# Design review: a minibinder against ribonuclease VapC

The starting design is a helical minibinder of 90 residues that sits against ribonuclease VapC from Cytophagales. Binding has not been measured; every structure and outcome here is a computed prediction.

Target sequence: MGAEYLADTNAVIDLVLGRLPLVSAEWLDQRLDQQLVALSVITRIELLTKIEPATEYAFMQSFVQSVEVFPLDEPVVQQTIRLRQQHRIKLPDAIIAATALVHGLPLLTRNAADFQKITGLVVVDPHDPAQLPAR

Starting design: QDEEEAELEAIAKTLGMPADHAGYLINYRRYKRLEVERARYGGDLESEEAREVEREYRDVRANLERMARFAAKHAGPEAVRAMVEVVVSQ

Here is the predicted structure of the unmutated complex.
Amino acid sequence: MGAEYLADTNAVIDLVLGRLPLVSAEWLDQRLDQQLVALSVITRIELLTKIEPATEYAFMQSFVQSVEVFPLDEPVVQQTIRLRQQHRIKLPDAIIAATALVHGLPLLTRNAADFQKITGLVVVDPHDPAQLPAR
Amino acid sequence: QDEEEAELEAIAKTLGMPADHAGYLINYRRYKRLEVERARYGGDLESEEAREVEREYRDVRANLERMARFAAKHAGPEAVRAMVEVVVSQ
Repeated sequence: MGAEYLADTNAVIDLVLGRLPLVSAEWLDQRLDQQLVALSVITRIELLTKIEPATEYAFMQSFVQSVEVFPLDEPVVQQTIRLRQQHRIKLPDAIIAATALVHGLPLLTRNAADFQKITGLVVVDPHDPAQLPAR
Repeated sequence: QDEEEAELEAIAKTLGMPADHAGYLINYRRYKRLEVERARYGGDLESEEAREVEREYRDVRANLERMARFAAKHAGPEAVRAMVEVVVSQ
């Protein structure tokens, strides 16, 4: 079974740090357990950039190894170029949005304003339980 | 949003703890505050204020359990014990 959502970097951080509403955190935990959540390689990079303390790095590396990580391949590169030509969007966000578009996945992000003008991109805010599909 | 992240980073730096430990500590402190506030109602949930406190108390307790399970999954049960010990010592 393939991924059904792409999570942005902040969605992962908010889950780990206990910042999501409980209903949202449980919803996301369930999808992670079922291998239904993927990451962009940009999110992998951002999550693993902080190398201290070594215990935090190992913890985050274990998490990243447990999920599908989509590469910055040619389709994603081309989509990123188009997004940057059409929108004032920061390069990391453009790569994340492009990854979601190429793979046909909703993007889990609290920053809907950054992405809402991108045609064809479905944005779901995990901080708003009403946006999450019922089980 | 950014304010809470800054608070977590400040706590982690000041106490020399990992950010996930700081996240657990913040939620644990909220849990303890709610525990005191909840006790004021003595189990009487007629008022909306009492129901809101009870709901928040149950949610934060469940979230602490969830965070502990997440840490056990990715860092092992020793990591959970260590995190709890650091938090309780604060």

The binder's helix 3 supplies most of the interface. Its Phe70 rests on target Leu15, Val16, Phe59 and Phe63, with His74 alongside, while its Arg66 and Lys73 form salt bridges with target Asp29 and Asp33. Helix 1 meets target Leu17 and Arg19, and the start of helix 2 lies by target Glu56.

Each candidate mutates the baseline, the best binder so far.

## The start of helix 2 and the patch around target Phe59

The first candidate changes alanine 19, whose backbone hydrogen-bonds to target Glu56, to tyrosine. The mutation leaves predicted binding essentially unchanged and is not kept. Tyr19 makes the same bond, which needs no particular side chain, and the ring apparently adds little.

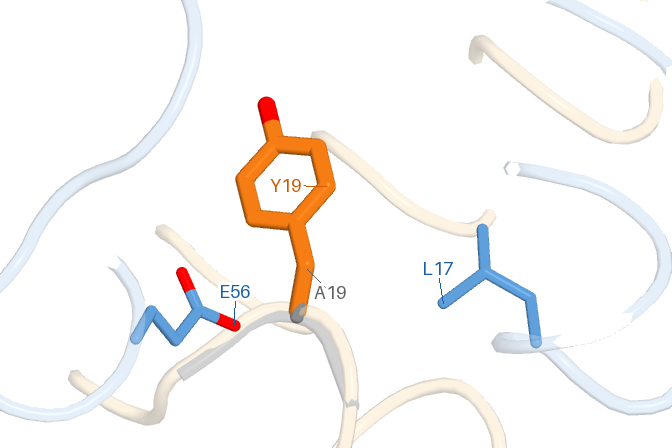
Alanine 19 to tyrosine near target Leu17 and Glu56, with the old side chain gray, the new one orange and target residues blue. Here and below, any dashes link polar atoms that lie close in one sampled model; the discussion ignores those that don't recur across predictions.

Next comes aspartate 20 to arginine, where the aspartate only grazes target Val16 and Leu17. The variant's predicted grip is tighter than before, and it becomes the baseline. Arg20 lies against target Val16, Glu56 and Phe59 and forms a salt bridge with the glutamate. Binder Ala19 loses its backbone bond, while binder Asn27 gains a hydrogen bond to target Gly18. Longer reach and the removal of an acid near target Glu56 probably both help.

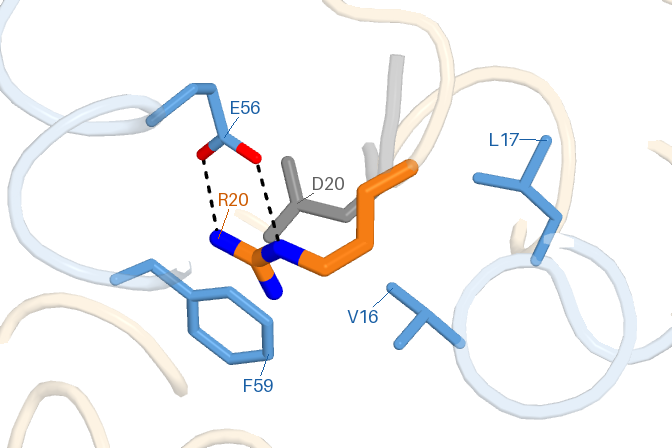
Aspartate 20 to arginine, with target Val16, Leu17, Glu56 and Phe59.

Leucine 8 to tryptophan, alanine 71 to methionine and histidine 74 to isoleucine come together. Leu8 touches target Leu17, Ala71 skims target Phe59, and His74 contacts target Phe59, Ser62 and Phe63, hydrogen-bonding to the serine. The resulting binder is predicted to grip about as firmly as the baseline, which stays. Trp8 adds target Arg19 and Met71 reaches target Phe59, but Ile74 gives up the hydrogen bonding, so gains and losses may cancel.

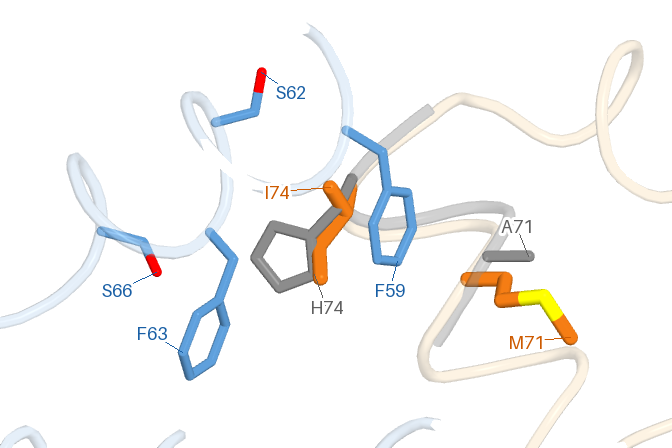
Histidine 74 to isoleucine and alanine 71 to methionine, with target Phe59, Ser62, Phe63 and Ser66.

Another candidate combines isoleucine 11 to alanine, tyrosine 24 to lysine, leucine 25 to phenylalanine and alanine 71 to valine. Apart from Ala71 brushing target Phe59, none has a lasting target contact. The set greatly weakens predicted binding and is dropped. The binder can no longer be placed reliably, perhaps because reshaping several nonpolar side chains disturbs its own packing.

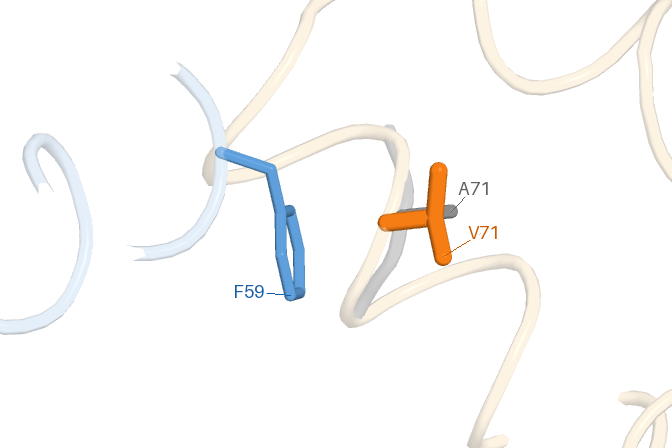
Alanine 71 to valine, with target Phe59.

Glutamate 4 to glutamine, leucine 8 to isoleucine, tyrosine 41 to phenylalanine and histidine 74 to phenylalanine follow. Only Leu8, on target Leu17, and His74, on target Phe59, Ser62 and Phe63, start at the interface. The modelled grip is tighter, and all four mutations carry forward. Phe74 keeps the same neighbours and the backbone bond to target Ser62, Ile8 adds target Arg19, and binder Glu5 gains a salt bridge to target Arg110. A nonpolar ring plausibly suits the target's phenylalanines, though its share cannot be separated.

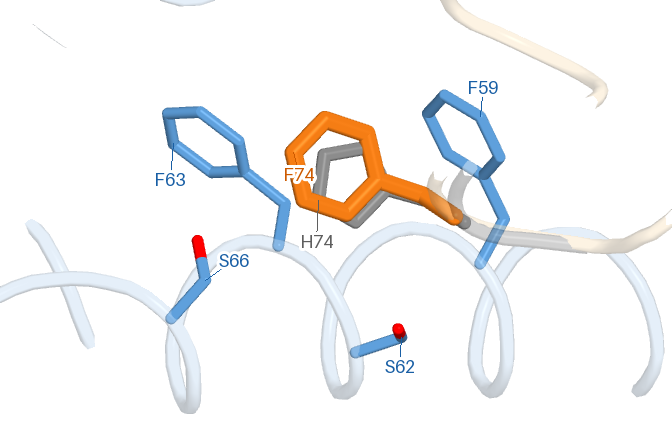
Histidine 74 to phenylalanine, with target Phe59, Ser62, Phe63 and Ser66.

## Helix 3 and the scaffold behind the interface

The binder's own glutamate 56, which has no stable target contact, changes to leucine. This yields a binder expected to grip about as firmly as the baseline, and it is not adopted. The leucine also stays clear of the target, which likely explains the indifference.

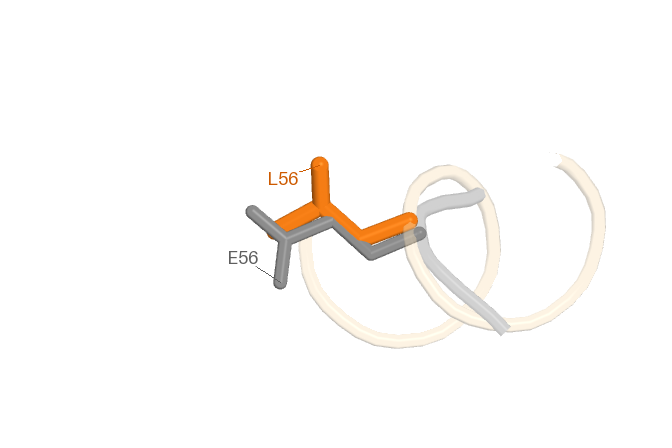
Binder glutamate 56 to leucine, with no target residue near enough to draw.

The next set is glutamine 4 to arginine, aspartate 59 to asparagine, phenylalanine 70 to glycine and alanine 75 to isoleucine. Gln4 skims target Gly18 and Arg19, Asp59 touches target Leu22, Phe70 covers target Leu15, Val16, Phe59 and Phe63, and Ala75 meets target Phe59. The mutations sharply weaken predicted binding and are discarded. No dependable pose emerges. Glycine removes a large nonpolar contact and tends to destabilize helices, making it a suspect, but the other changes may contribute.

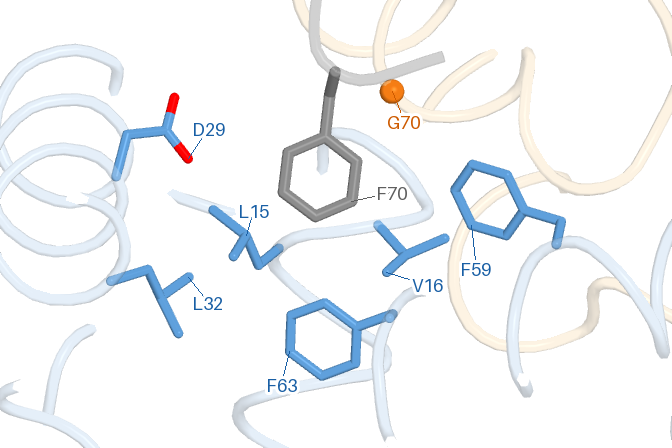
Phenylalanine 70 to glycine, laid onto the earlier design's pose, with target Leu15, Val16, Phe59 and Phe63.

Isoleucine 26 to phenylalanine, valine 36 to alanine and proline 77 to valine all replace residues without persistent target contacts. The variant's computed grip is tighter than before, making it the baseline. The new residues do not engage the target either, and binder Ile8 loses target Leu17. The contacts do not explain this gain.

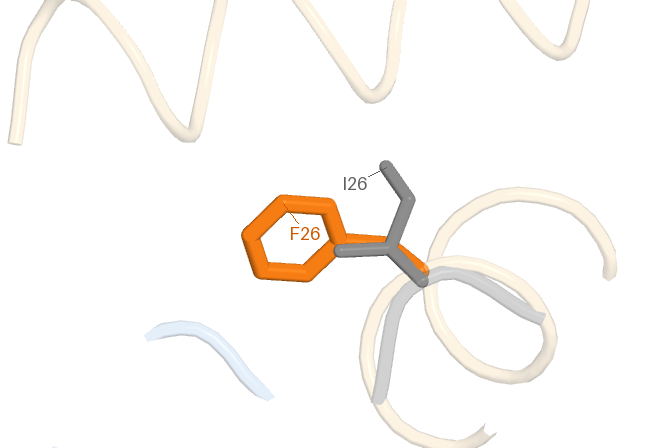
Isoleucine 26 to phenylalanine, with no target residue in drawing range.

## Around target Leu17, Gly18 and Arg19

Glutamine 4, now lying against target Arg19 and hydrogen-bonding to its backbone, changes to threonine. The resulting binder is predicted to hold about as firmly, so Gln4 stays. Thr4 keeps the contact without the hydrogen bond, suggesting that this bond is worth little.

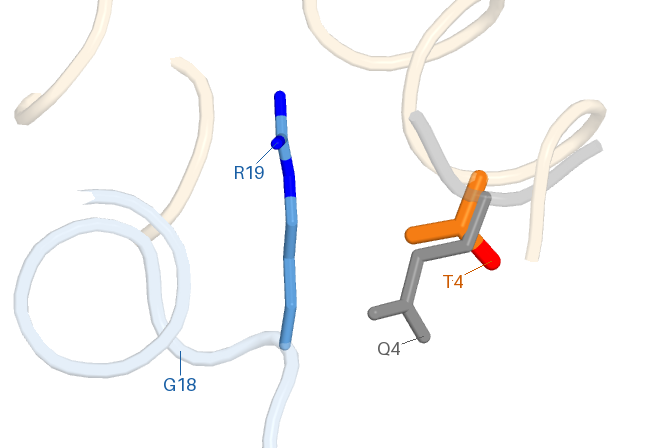
Glutamine 4 to threonine, with target Gly18 and Arg19.

Asparagine 27 to histidine comes with alanine 50 to glycine and alanine 71 to threonine. Asn27 hydrogen-bonds to the backbone of target Gly18, Ala50 is off the interface, and Ala71 grazes target Phe59. The mutations leave predicted binding about the same, and the baseline stands. His27 keeps the bond and also presses against target Gly18, while Thr71 remains marginal. Any benefit may be offset by putting glycine in helix 3.

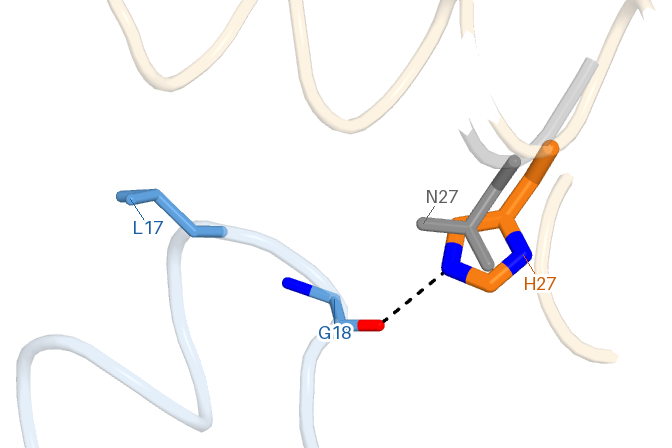
Asparagine 27 to histidine, with target Leu17 and Gly18.

Glycine 23 to alanine is combined with alanine 50 to glycine and glutamate 85 to aspartate. Only Gly23 approaches the target, lightly, at Leu17. This variant's predicted grip is looser, and it is set aside. Ala23 settles against target Leu17, but binder Met67 loses that residue, binder Asn27 loses its bond to target Gly18, and binder Gln4 its packing against target Arg19. Glycine and aspartate both favor helices less than the residues they replace, which could account for the decline.

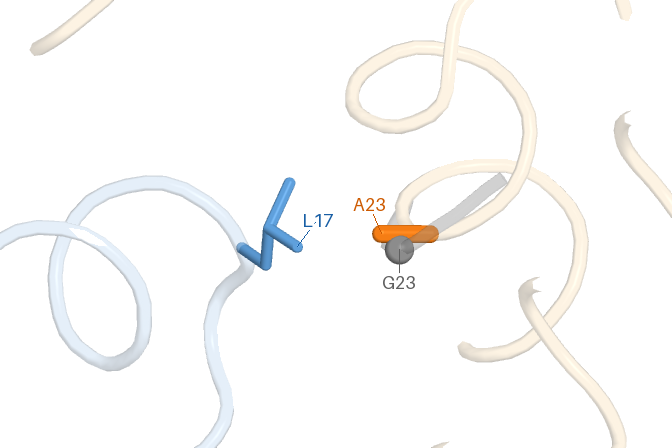
Glycine 23 to alanine, with target Leu17.

A more scattered candidate has arginine 20 to asparagine, alanine 62 to tryptophan and phenylalanine 74 to glutamine. Arg20 spans target Val16, Glu56 and Phe59, Ala62 touches target Leu22, and Phe74 covers target Phe59, Ser62, Phe63 and Ser66. These yield a binder predicted to grip far less firmly, and none is kept. Its position on the target is uncertain. Lost nonpolar surface at 20 and 74, or crowding at 62, could be responsible.

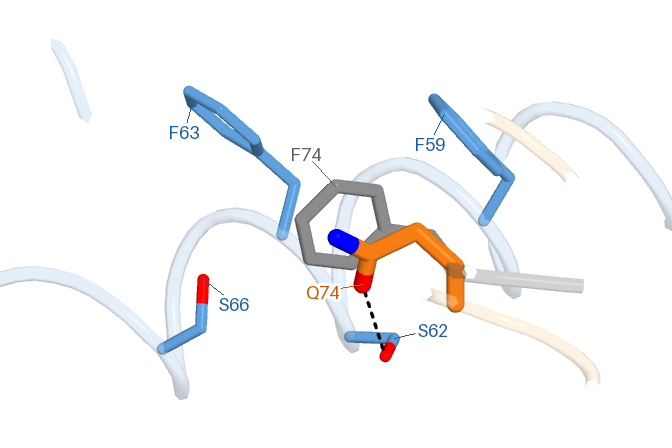
Phenylalanine 74 to glutamine, with target Phe59, Ser62, Phe63 and Ser66.

Glycine 23 to alanine, asparagine 27 to histidine and alanine 71 to threonine now appear together. Asn27 bonds to target Gly18, while Gly23 and Ala71 just brush target Leu17 and Phe59, respectively. The combination strengthens predicted binding and becomes the baseline. Ala23 and binder Arg20 both rest on target Leu17, and His27 hydrogen-bonds to the backbone of target Leu17 and Gly18. A closer fit along this stretch is the likely benefit. The earlier candidates containing these mutations both carry Gly50, which may have masked it, though no mutation is tested alone.

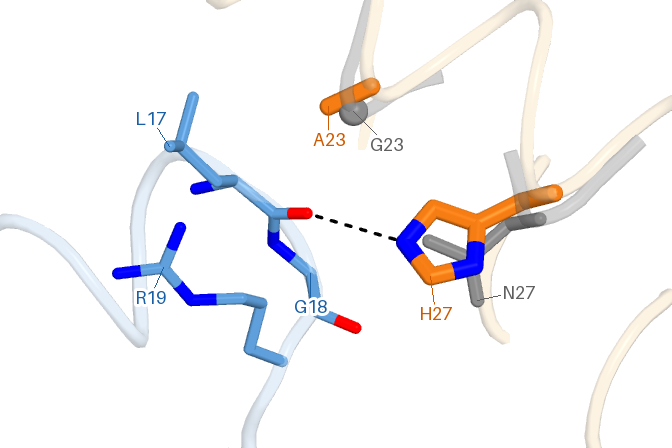
Asparagine 27 to histidine and glycine 23 to alanine, with target Leu17, Gly18 and Arg19.

## The charged contacts and the nonpolar patch between them

Glutamate 5 to lysine, proline 18 to threonine and arginine 66 to tryptophan come next. Glu5 forms salt bridges with target Arg19 and Arg110, and Pro18 touches target Pro53 and Glu56. Arg66 pairs with target Asp29 and bonds to the backbone of target Leu15. The modelled grip is much looser, so the baseline stays. Lys5 puts positive charge beside target Arg19, and Trp66, though hydrogen-bonded to target Asp29, loses the salt bridge and the backbone bond. Thr18 keeps the proline's partners, so lost charge pairing seems the likelier cause.

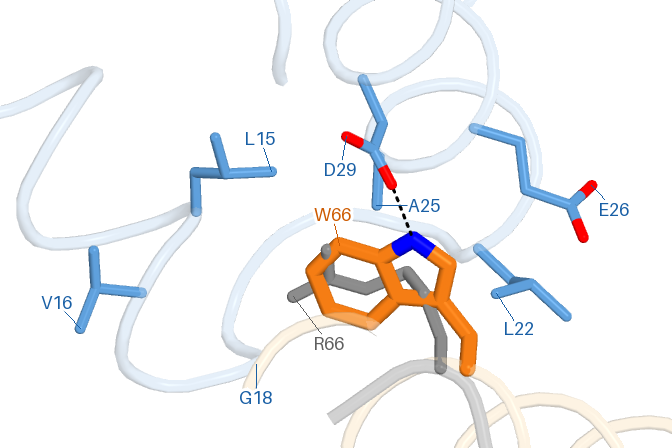
Arginine 66 to tryptophan, with target Leu15, Leu22, Ala25 and Asp29.

Leucine 15 to glycine joins proline 18 to isoleucine and arginine 20 to valine. Binder Leu15 has no regular target partner, Pro18 meets target Pro53 and Glu56, and Arg20 spans target Val16, Leu17, Glu56 and Phe59. The resulting binder is expected to grip less firmly and is not retained. Ile18 stays on target Pro53 and makes a backbone bond to target Glu56, but Val20 reaches only target Phe59. Valine may be too short, and glycine may also loosen helix 1.

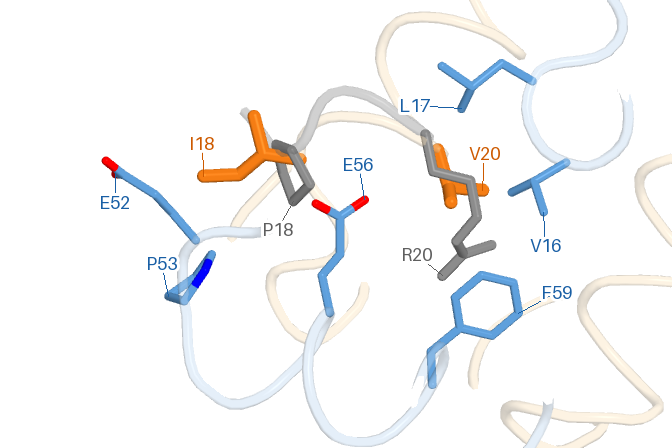
Arginine 20 to valine and proline 18 to isoleucine, with target Val16, Leu17, Pro53, Glu56 and Phe59.

Another candidate carries arginine 20 to glutamate, arginine 66 to alanine, phenylalanine 70 to glutamine and phenylalanine 74 to tyrosine. The arginines pair with target Glu56 and Asp29, and both rings contact target Phe59 and Phe63. The set severely weakens predicted binding and is dropped. Glu20 faces the like charge of target Glu56, Ala66 loses hold of the target, and Gln70 only skims it, while Tyr74 preserves the old contacts. Repulsion and lost packing probably act together.

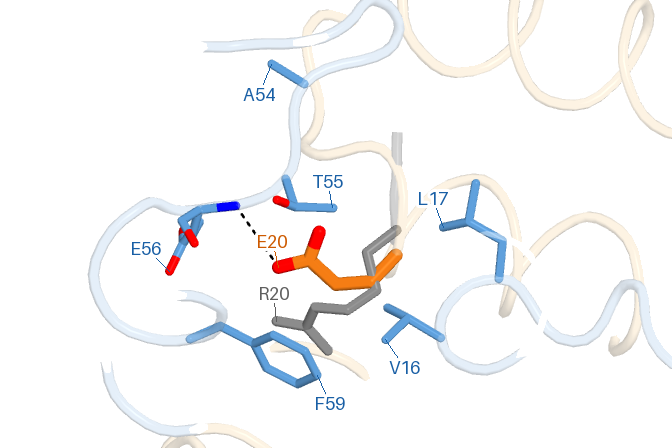
Arginine 20 to glutamate, with target Thr55, Glu56 and Phe59.

Proline 18, against target Pro53 and Glu56, changes alone to asparagine. The predicted grip is neither appreciably tighter nor looser, and proline stays. Asn18 retains only target Glu56, and binder Arg20 stops packing against that residue. The contact with target Pro53 therefore appears dispensable.

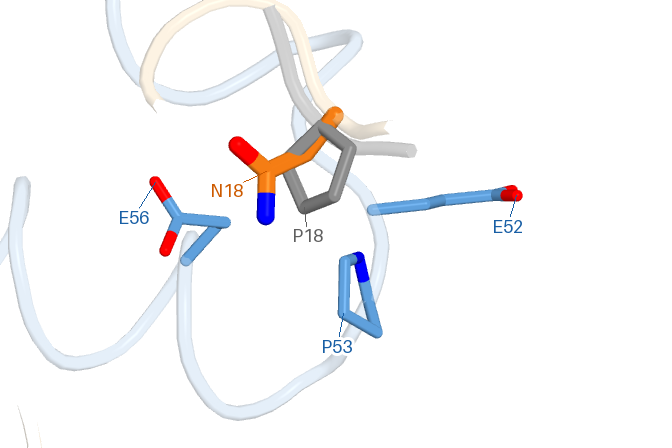
Proline 18 to asparagine, with target Glu52, Pro53 and Glu56.

Arginine 20 to tyrosine replaces the residue that pairs with target Glu56 and touches target Val16, Leu17 and Phe59. It yields a binder computed to grip about as firmly as the baseline, which keeps arginine. Tyr20 lies against target Glu56 and Phe59, and binder Ala19 recovers its backbone bond to the glutamate. The salt bridge thus seems replaceable when a large, uncharged side chain fills the site.

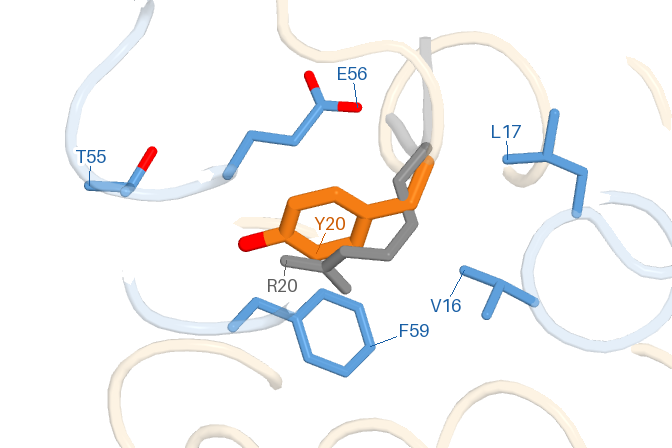
Arginine 20 to tyrosine, with target Val16, Leu17, Glu56 and Phe59.

Phenylalanine 70, on target Leu15, Val16, Phe59 and Phe63, changes to leucine. The mutation leaves predicted binding about unchanged and is not carried forward. Leu70 keeps only target Val16, while binder Phe74 gains target Ser66. A smaller nonpolar side chain apparently suffices, although the reduced contact alone would not suggest it.

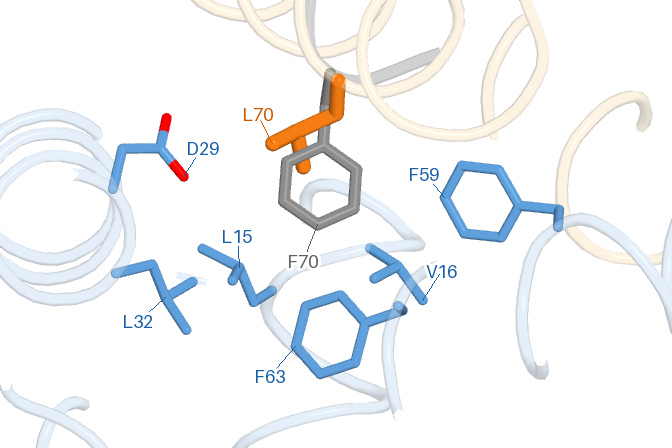
Phenylalanine 70 to leucine, with target Leu15, Val16, Phe59 and Phe63.

## The whole interface

The best design is the baseline completed by glycine 23 to alanine, asparagine 27 to histidine and alanine 71 to threonine. It also inherits Gln4, Ile8, Arg20, Phe26, Ala36, Phe41, Phe74 and Val77. Its predicted binding is far better than the starting design's, and its interface is modelled with confidence.

Final design: QDEQEAEIEAIAKTLGMPARHAAYLFHYRRYKRLEAERARFGGDLESEEAREVEREYRDVRANLERMARFTAKFAGVEAVRAMVEVVVSQ

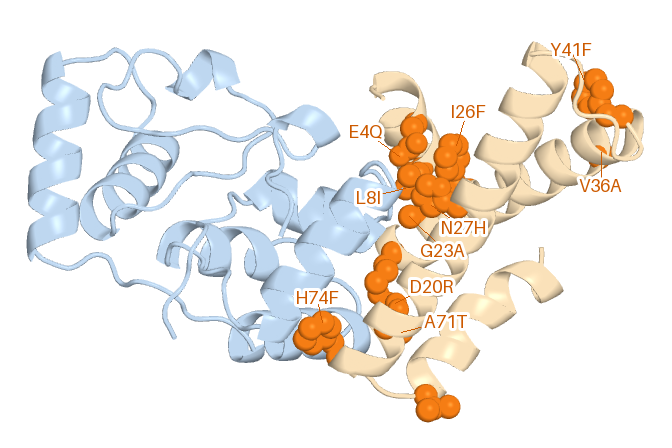
The final complex, with the target pale blue, the binder pale orange and side chains that differ from the start as orange spheres.

The predictions favor a binder that lays nonpolar side chains from helix 3 over target Val16, Phe59 and Phe63. Position 70 takes phenylalanine or leucine, and phenylalanine at 74 belongs to an improving set. Position 20 gives the clearest single gain: it favors a large side chain, arginine or tyrosine, that reaches target Glu56 and Phe59.

Around that centre, the favored design pairs its Arg66 with target Asp29, Lys73 with target Asp33, and Glu5 with target Arg19 and Arg110. Its Ala23 and Met67 fit against target Leu17, while its His27 and Asn63 hydrogen-bond to the backbone of target Gly18. These preferences rest on grouped mutations or on modelled contacts alone. Binder positions 4, 18 and 19 tolerate the single substitutions tried.

The predictions argue against an acidic residue at binder position 20. With less certainty, since the mutations come in groups, they also disfavor a short side chain there, glycine or glutamine at 70, glutamine at 74, lysine at 5, loss of Arg66, and new glycines within helices.